A binder for this site on the STAS domain-containing protein from Georgenia faces two kinds of chemistry side by side: a strand with backbone groups available for hydrogen bonding, and a largely hydrophobic surface between that strand and a helix, bordered by charges. Every statement about binding here is a prediction from a modeled interface, with neither structures nor outcomes measured.

Target sequence: MLNFNVRMDDPIGTTRVQVAGMLDVHNATEFSHMVHQVSEAAGTRACYDFTELDVVDSAGWAAVRTFVRDAQEYGGDVRPPANA

Starting minibinder, 93 residues: SQEEILREKFRNSANPDNIETEEERKFARKLKKERKELLKEIKKLLKEKAKKHPEVKNYIKRVKKLKKFMKIFPGVISLIEQLKEVKEELEEL

A model of the two together, with the target as the first chain:
């Protein structure tokens, strides 16, 4: 249901994280857990692309907003879902 | 082909719940074995090339981060493809 694609751009060291699929109340906790793990592995030089993420309910949006807020505190770049 | 369909399914998926058939399970085991063999070859190349090439330290960092992502996403073929890229670049040094 959720698909993650992670790619590292060497030599600049930026990690690109794309997330696609459907995000709703049934997997919002899984999403939050996985993006947290990815952010710890990626470090501060990371870009997150949520444009292919289909957020269908308020639980999904709450998870996205929480991650975007946290990523912005340490300079991460997030492209929000297209249906925002 | 069947292999092309399987490769596309595993290219970007991090979710093991997408593995539904025996053929998909066989493909996942093939990817795990391929990953293990690639990491062995890369470790050997890193040791060999480090003697003459200071840029090897950047490859060590890249491999270390790829291994972290592979713990999070054990079935994702794009990470294996990135390991193959590292191997090819090390061979050209």

Each design was made from, and compared with, the best one so far, called the parent.

## Design 1

The mutations were K to L at position 65, in helix 3, and F to W at loop position 73. K65 had touched target M8 and hydrogen-bonded to the A42 backbone, while F73 lay against target F4, V6, M34 and V38. Computed binding went down. W73 kept the same partners, but L65 lost the hydrogen bond, a possible cause.

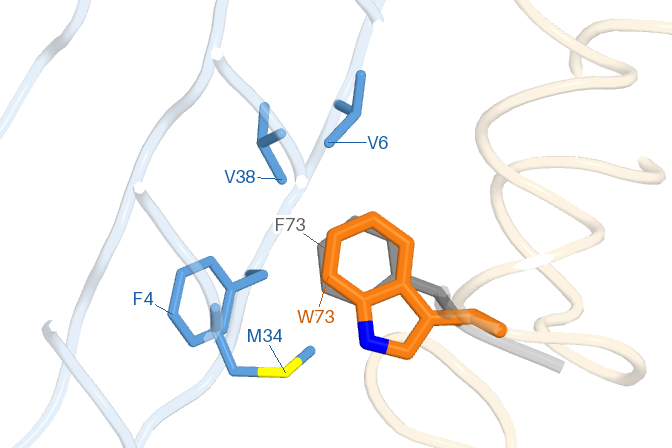
F to W at position 73 beside target F4, V6, M34 and V38, with the old side chain gray, the new one orange and target residues blue. Throughout, dashed lines are the polar contacts of just the one model drawn; the discussion ignores those that don't recur across predictions.

## Design 2

Helix 4 received Q to Y at position 82 and E to D at position 85. Q82 had hydrogen-bonded to the target backbone at V6 and M8, and E85 had formed a salt bridge with target R7. The pair was predicted to impair binding. Only packing of Y82 on R7 remained, suggesting that tyrosine could not replace the amide and that aspartate was too short.

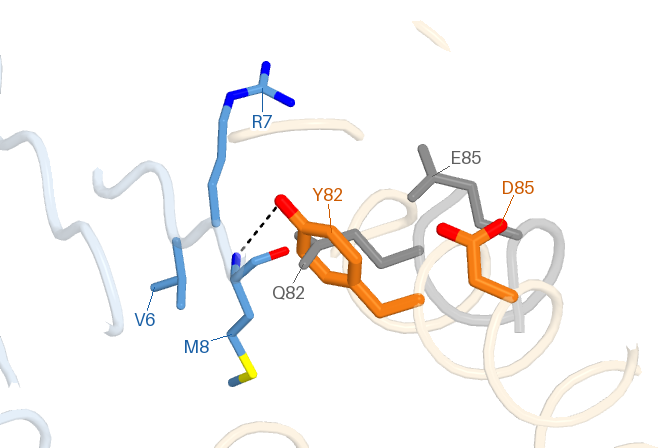
Q to Y at position 82 and E to D at position 85, with target V6, R7 and M8.

## Design 3

N to T at loop position 12 accompanied N to L at strand position 15. N12 had made a backbone hydrogen bond with target F4, whereas N15 only grazed target M1, L2 and E30. Computed binding went up, and this became the parent. L15 packed against target L2, F4, E30 and M34, and T12 hydrogen-bonded to target N3. The backbones of binder L15 and S13 paired with target L2 and F4, respectively. Both hydrophobic burial and longer strand pairing plausibly helped.

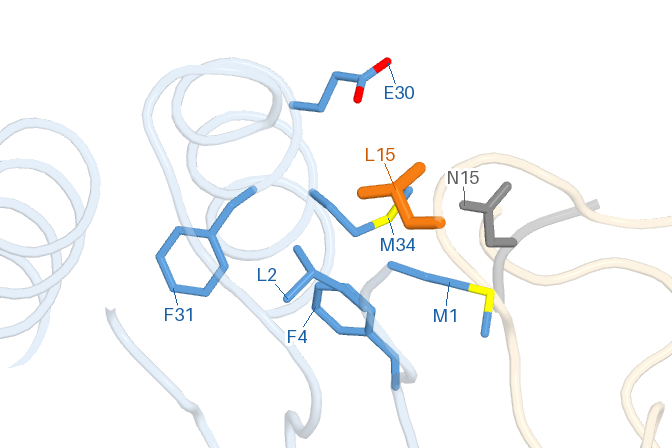
N to L at position 15, with target L2, F4, E30 and M34.

## Design 4

This design combined L to V at position 15 with F to M at position 69, in helix 3. L15 had covered the patch around target L2 and F4, and F69 had contacted target V6, T15, V38, A41 and A42. The combination was predicted to be deleterious. V15 stopped packing on L2, and M69 exchanged target T15 for M8. Either smaller side chain may have filled its site less well.

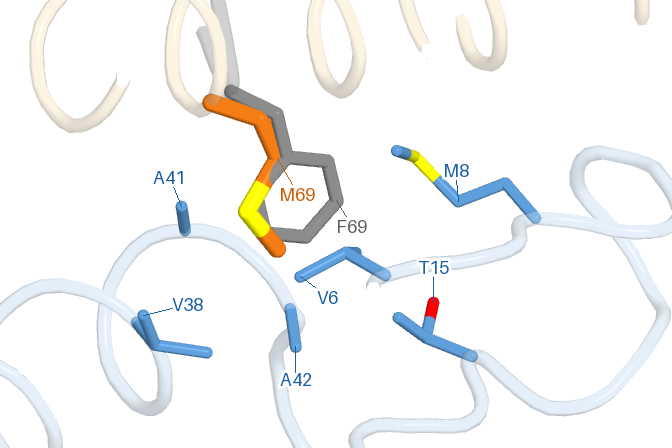
F to M at position 69, with target V6, M8, T15, V38, A41 and A42.

## Design 5

F to L at position 69 was paired with L to K at position 79, in helix 4. F69 had bridged the target's strand and helix, while L79 had brushed target V6. Computed binding fell sharply, and no reliable complex was modeled. Losing the ring or placing a charge near a hydrophobic surface could have been responsible.

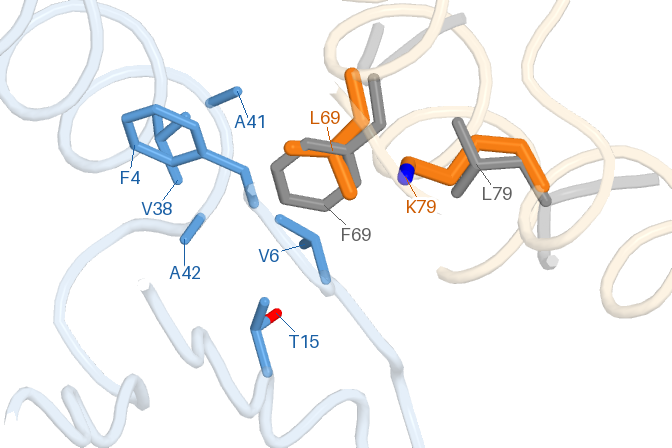
F to L at position 69 and L to K at position 79, with target F4, V6, V38 and A42.

## Design 6

K to I at position 67 altered a helix 3 residue with no persistent target contact. It was predicted to impair binding. I67 also stayed off the target, but binder T12 and L15 lost their hydrogen bonds to it, and binder D17 approached the like-charged target E30. The effect was presumably indirect.

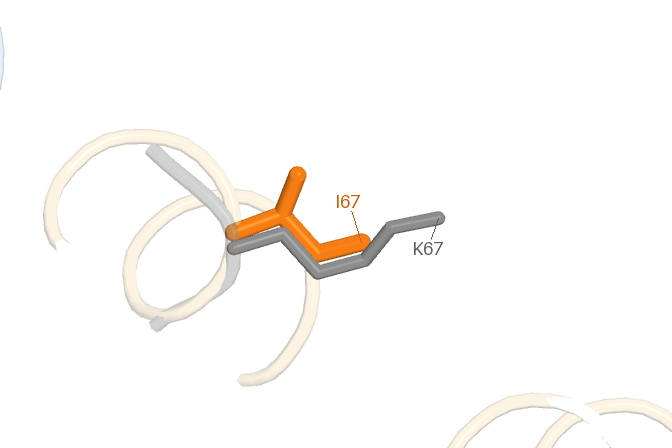
K to I at position 67, with no target residue close enough to draw.

## Design 7

I to V at position 77 shortened a helix 4 residue that made no lasting contact with the target. The mutation was predicted to be beneficial and was carried forward. V77 made none either, so the contacts did not explain the gain.

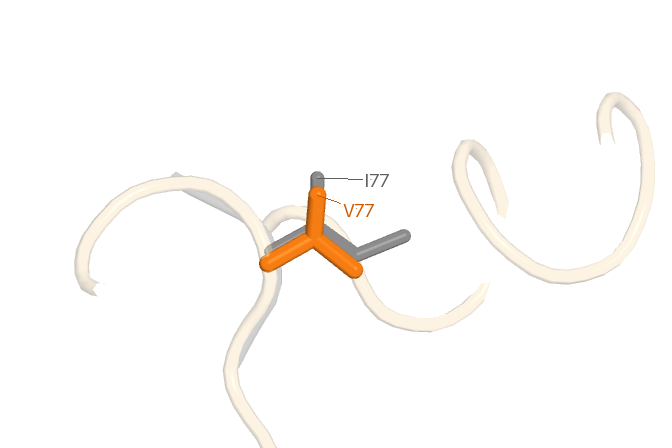
I to V at position 77, with no target residue in drawing range.

## Design 8

In helix 3, I to T at position 72 replaced a side chain resting on target Q37 and V38. This was predicted to be strongly damaging. T72 only skimmed target M34 and Q37, probably being too small and polar to cover the helix face.

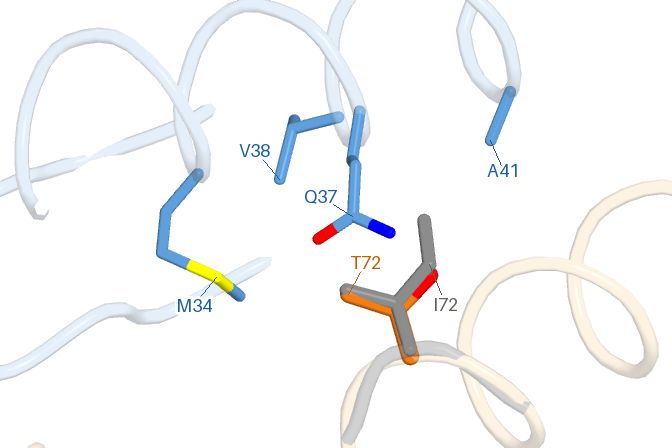
I to T at position 72, with target M34, Q37, V38 and A41.

## Design 9

The mutation was K to Y at position 65. The lysine had packed against target M8 and A42 and hydrogen-bonded to T15 and the A42 backbone. Computed binding dropped steeply, with no dependable placement of the binder. A rigid ring likely could not reach the polar groups that the slender lysine had.

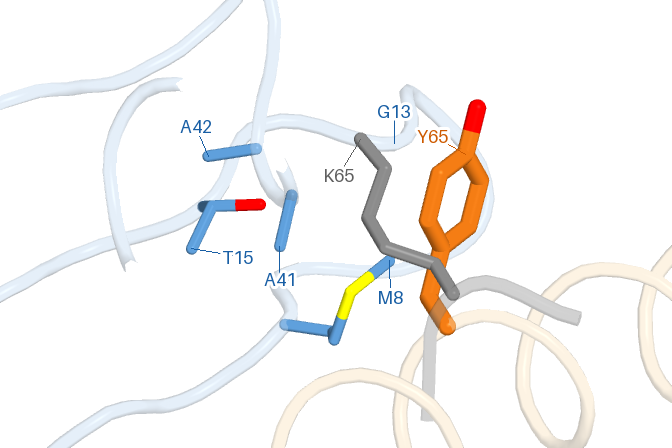
K to Y at position 65, with target M8, T15 and A42.

## Design 10

I to Q at position 72 came with L to V at position 79. I72 had contacted target Q37 and V38, and L79 had scarcely reached target V6. Together they were predicted to be highly deleterious. The bound arrangement was uncertain, but the result agreed with design 8 in suggesting a need for nonpolar bulk at position 72.

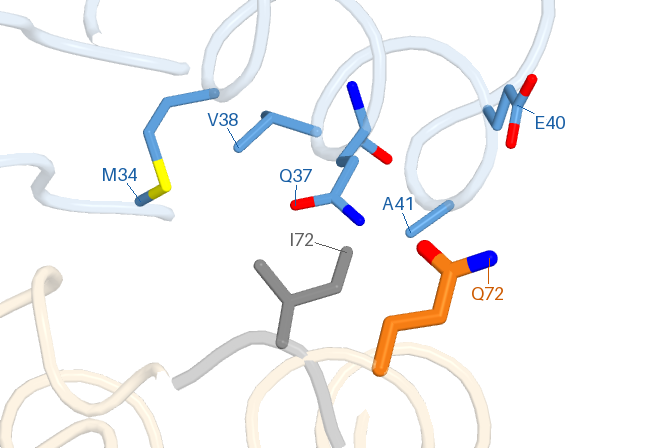
I to Q at position 72, with target M34, Q37 and V38.

## Design 11

The mutations were L to F at position 15 and E to L at position 85. L15 had touched target L2, F4, E30 and M34, and E85 had paired with target R7. Computed binding declined. F15 packed only on F4 and M34, and the salt bridge disappeared; either loss could have mattered.

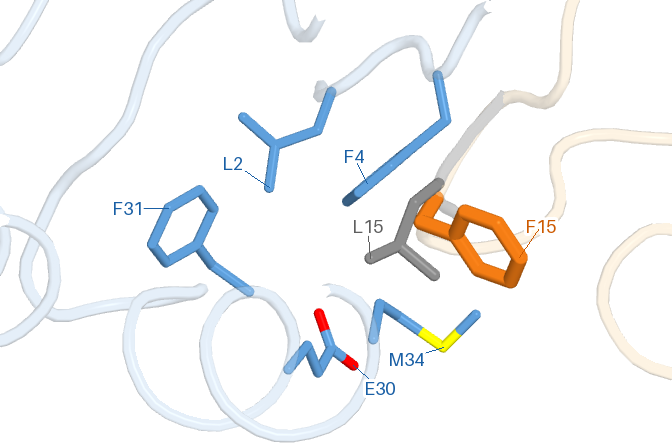
L to F at position 15, with target L2, F4, E30 and M34.

## Design 12

L to E at position 15 was combined with L to S at position 66, in helix 3. The former leucine had occupied the patch beside target E30, and the latter had touched target M8. The pair was predicted to impair binding severely. S66 still reached M8, but E15 had no stable target contact, perhaps because a carboxylate was repelled by E30 and costly to bury.

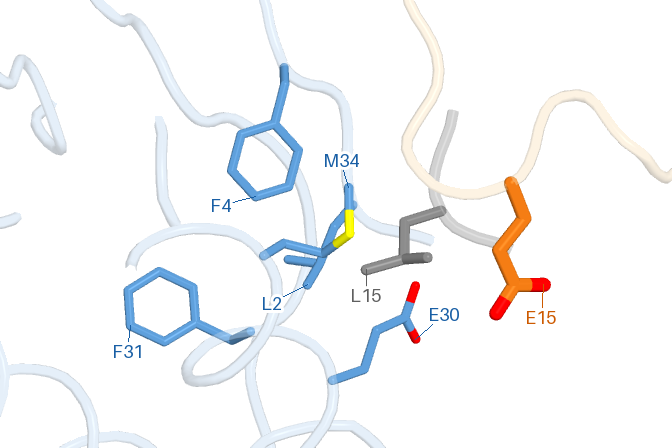
L to E at position 15, with target L2, F4, E30 and M34.

## Design 13

S to T at position 13 added a methyl group to a strand residue whose backbone hydrogen-bonded to target N3 and F4. Computed binding went down markedly. Those bonds survived, but binder L15 no longer packed on target L2. The branched side chain may have shifted the strand, although the contacts only partly explained so large an effect.

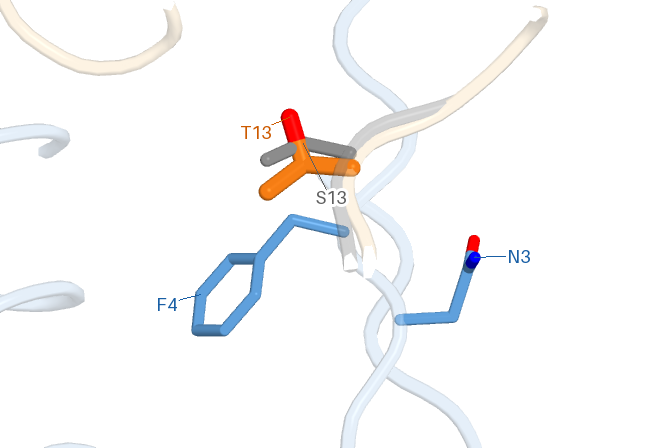
S to T at position 13, with target N3 and F4.

## Design 14

A to L at strand position 14 accompanied P to F at loop position 16. A14 had lightly touched target L2 and N3, and P16 target M1. The design was predicted to be very damaging, even though L14 now packed on target M1 and F16 on target N27. These peripheral contacts may not have offset crowding or the loss of proline's rigidity.

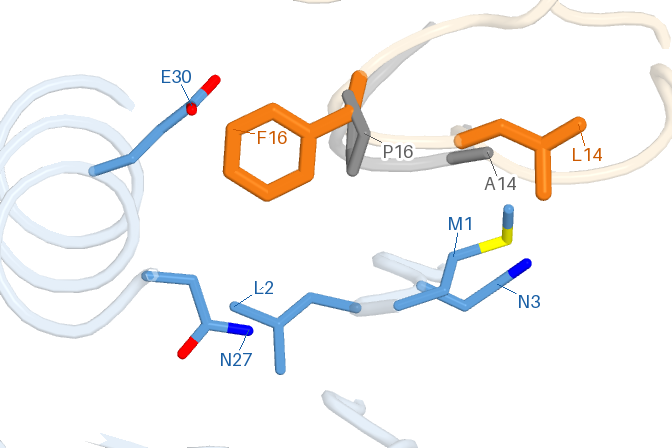
A to L at position 14 and P to F at position 16, with target M1, L2, N3 and N27.

## Design 15

S to A at position 13 was joined by K to E at position 26, in helix 2. S13 had engaged target N3 and F4 through its backbone, and K26 had no regular target partner. The pair was predicted to improve binding and entered the parent. A13 kept the bonds and E26 stayed off the target, so the contacts offered no explanation, and neither mutation could be credited alone.

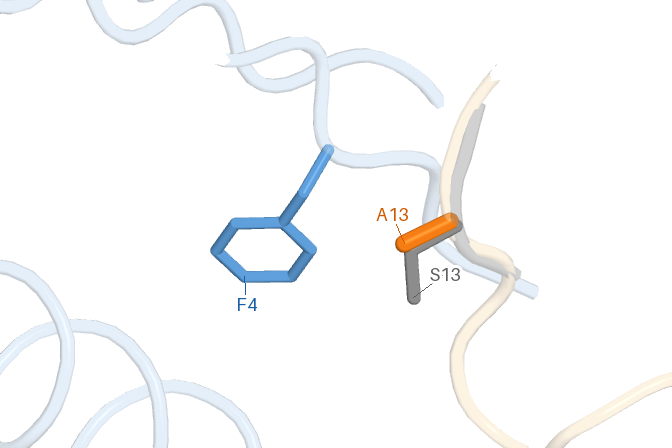
S to A at position 13, with target F4.

## Design 16

Helix 3 received R to M at position 62 and K to P at position 65. Both residues had touched target M8; R62 also formed a salt bridge with target D10, and K65 hydrogen-bonded to target T15 and A42. Computed binding fell greatly. Both replacements still touched M8, but the polar interactions vanished, and proline probably strained the helix.

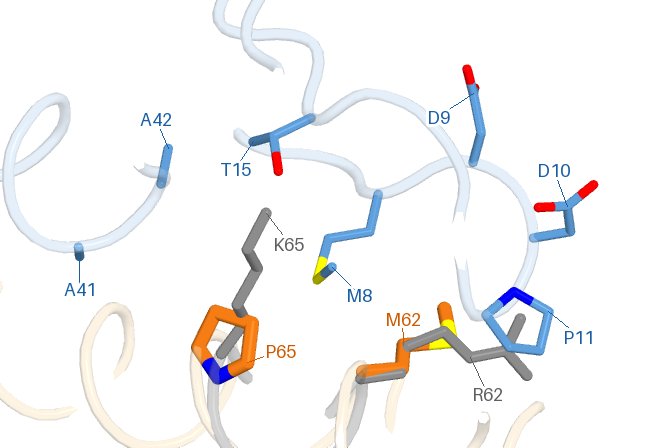
R to M at position 62 and K to P at position 65, with target M8, D10, T15 and A42.

## Design 17

A to F at position 13 came with L to V at position 15. A13 had bonded to target N3 and F4, and L15 had contacted target L2, F4, E30 and M34. This was predicted to be deleterious. F13 lost the N3 bond and reached M34, while V15 ceased packing on L2 and M34. The ring apparently did not make up for those losses.

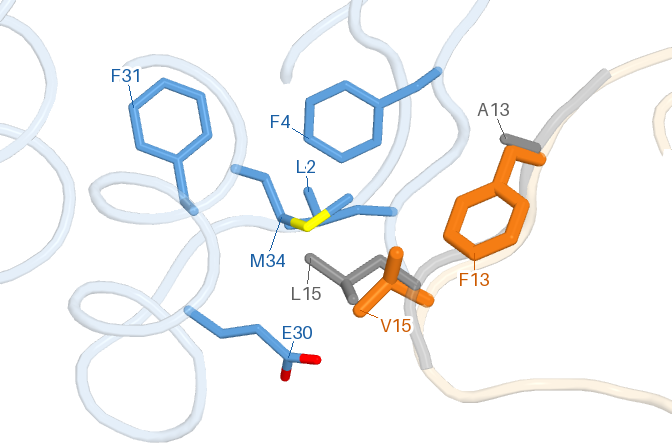
A to F at position 13 and L to V at position 15, with target L2, F4, E30 and M34.

## What the predictions favor

Design 15 was best overall, with predicted binding far better than at the start. It carried N to T at position 12, S to A at position 13, N to L at position 15, K to E at position 26 and I to V at position 77.

Final sequence: SQEEILREKFRTAALPDNIETEEEREFARKLKKERKELLKEIKKLLKEKAKKHPEVKNYIKRVKKLKKFMKIFPGVVSLIEQLKEVKEELEEL

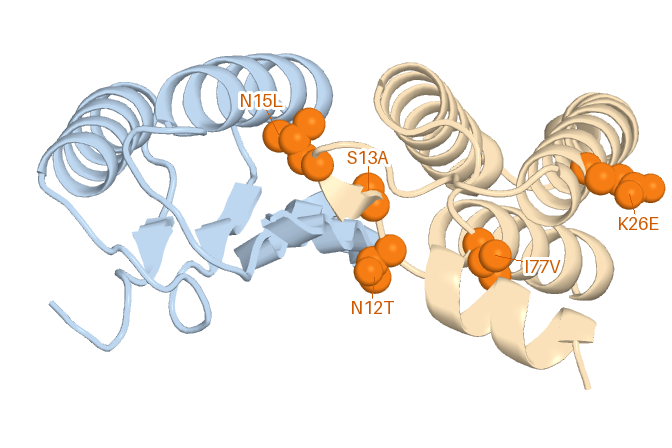
The final complex, with the target pale blue, the binder pale orange and side chains differing from the start as orange spheres.

The predictions favor a short binder strand paired with target L2 and F4, carrying a small, unbranched residue at position 13 and leucine at position 15. Beside it, hydrophobic binder residues L66, F69, I72 and F73 cover the surface between the target's strand and helix. Polar side chains of suitable length secure the border: binder R62 with target D10, binder K65 with target T15 and A42, binder Q82 with the backbone of target V6 and M8, and binder E85 with target R7.

They disfavor polar residues at position 72, threonine at 13, an acid at 15, added bulk at 14 and 16, and replacements that remove the border's hydrogen bonds or salt bridges. Many of these preferences rest on paired mutations, and the most direct interface evidence concerns positions 13, 65 and 72.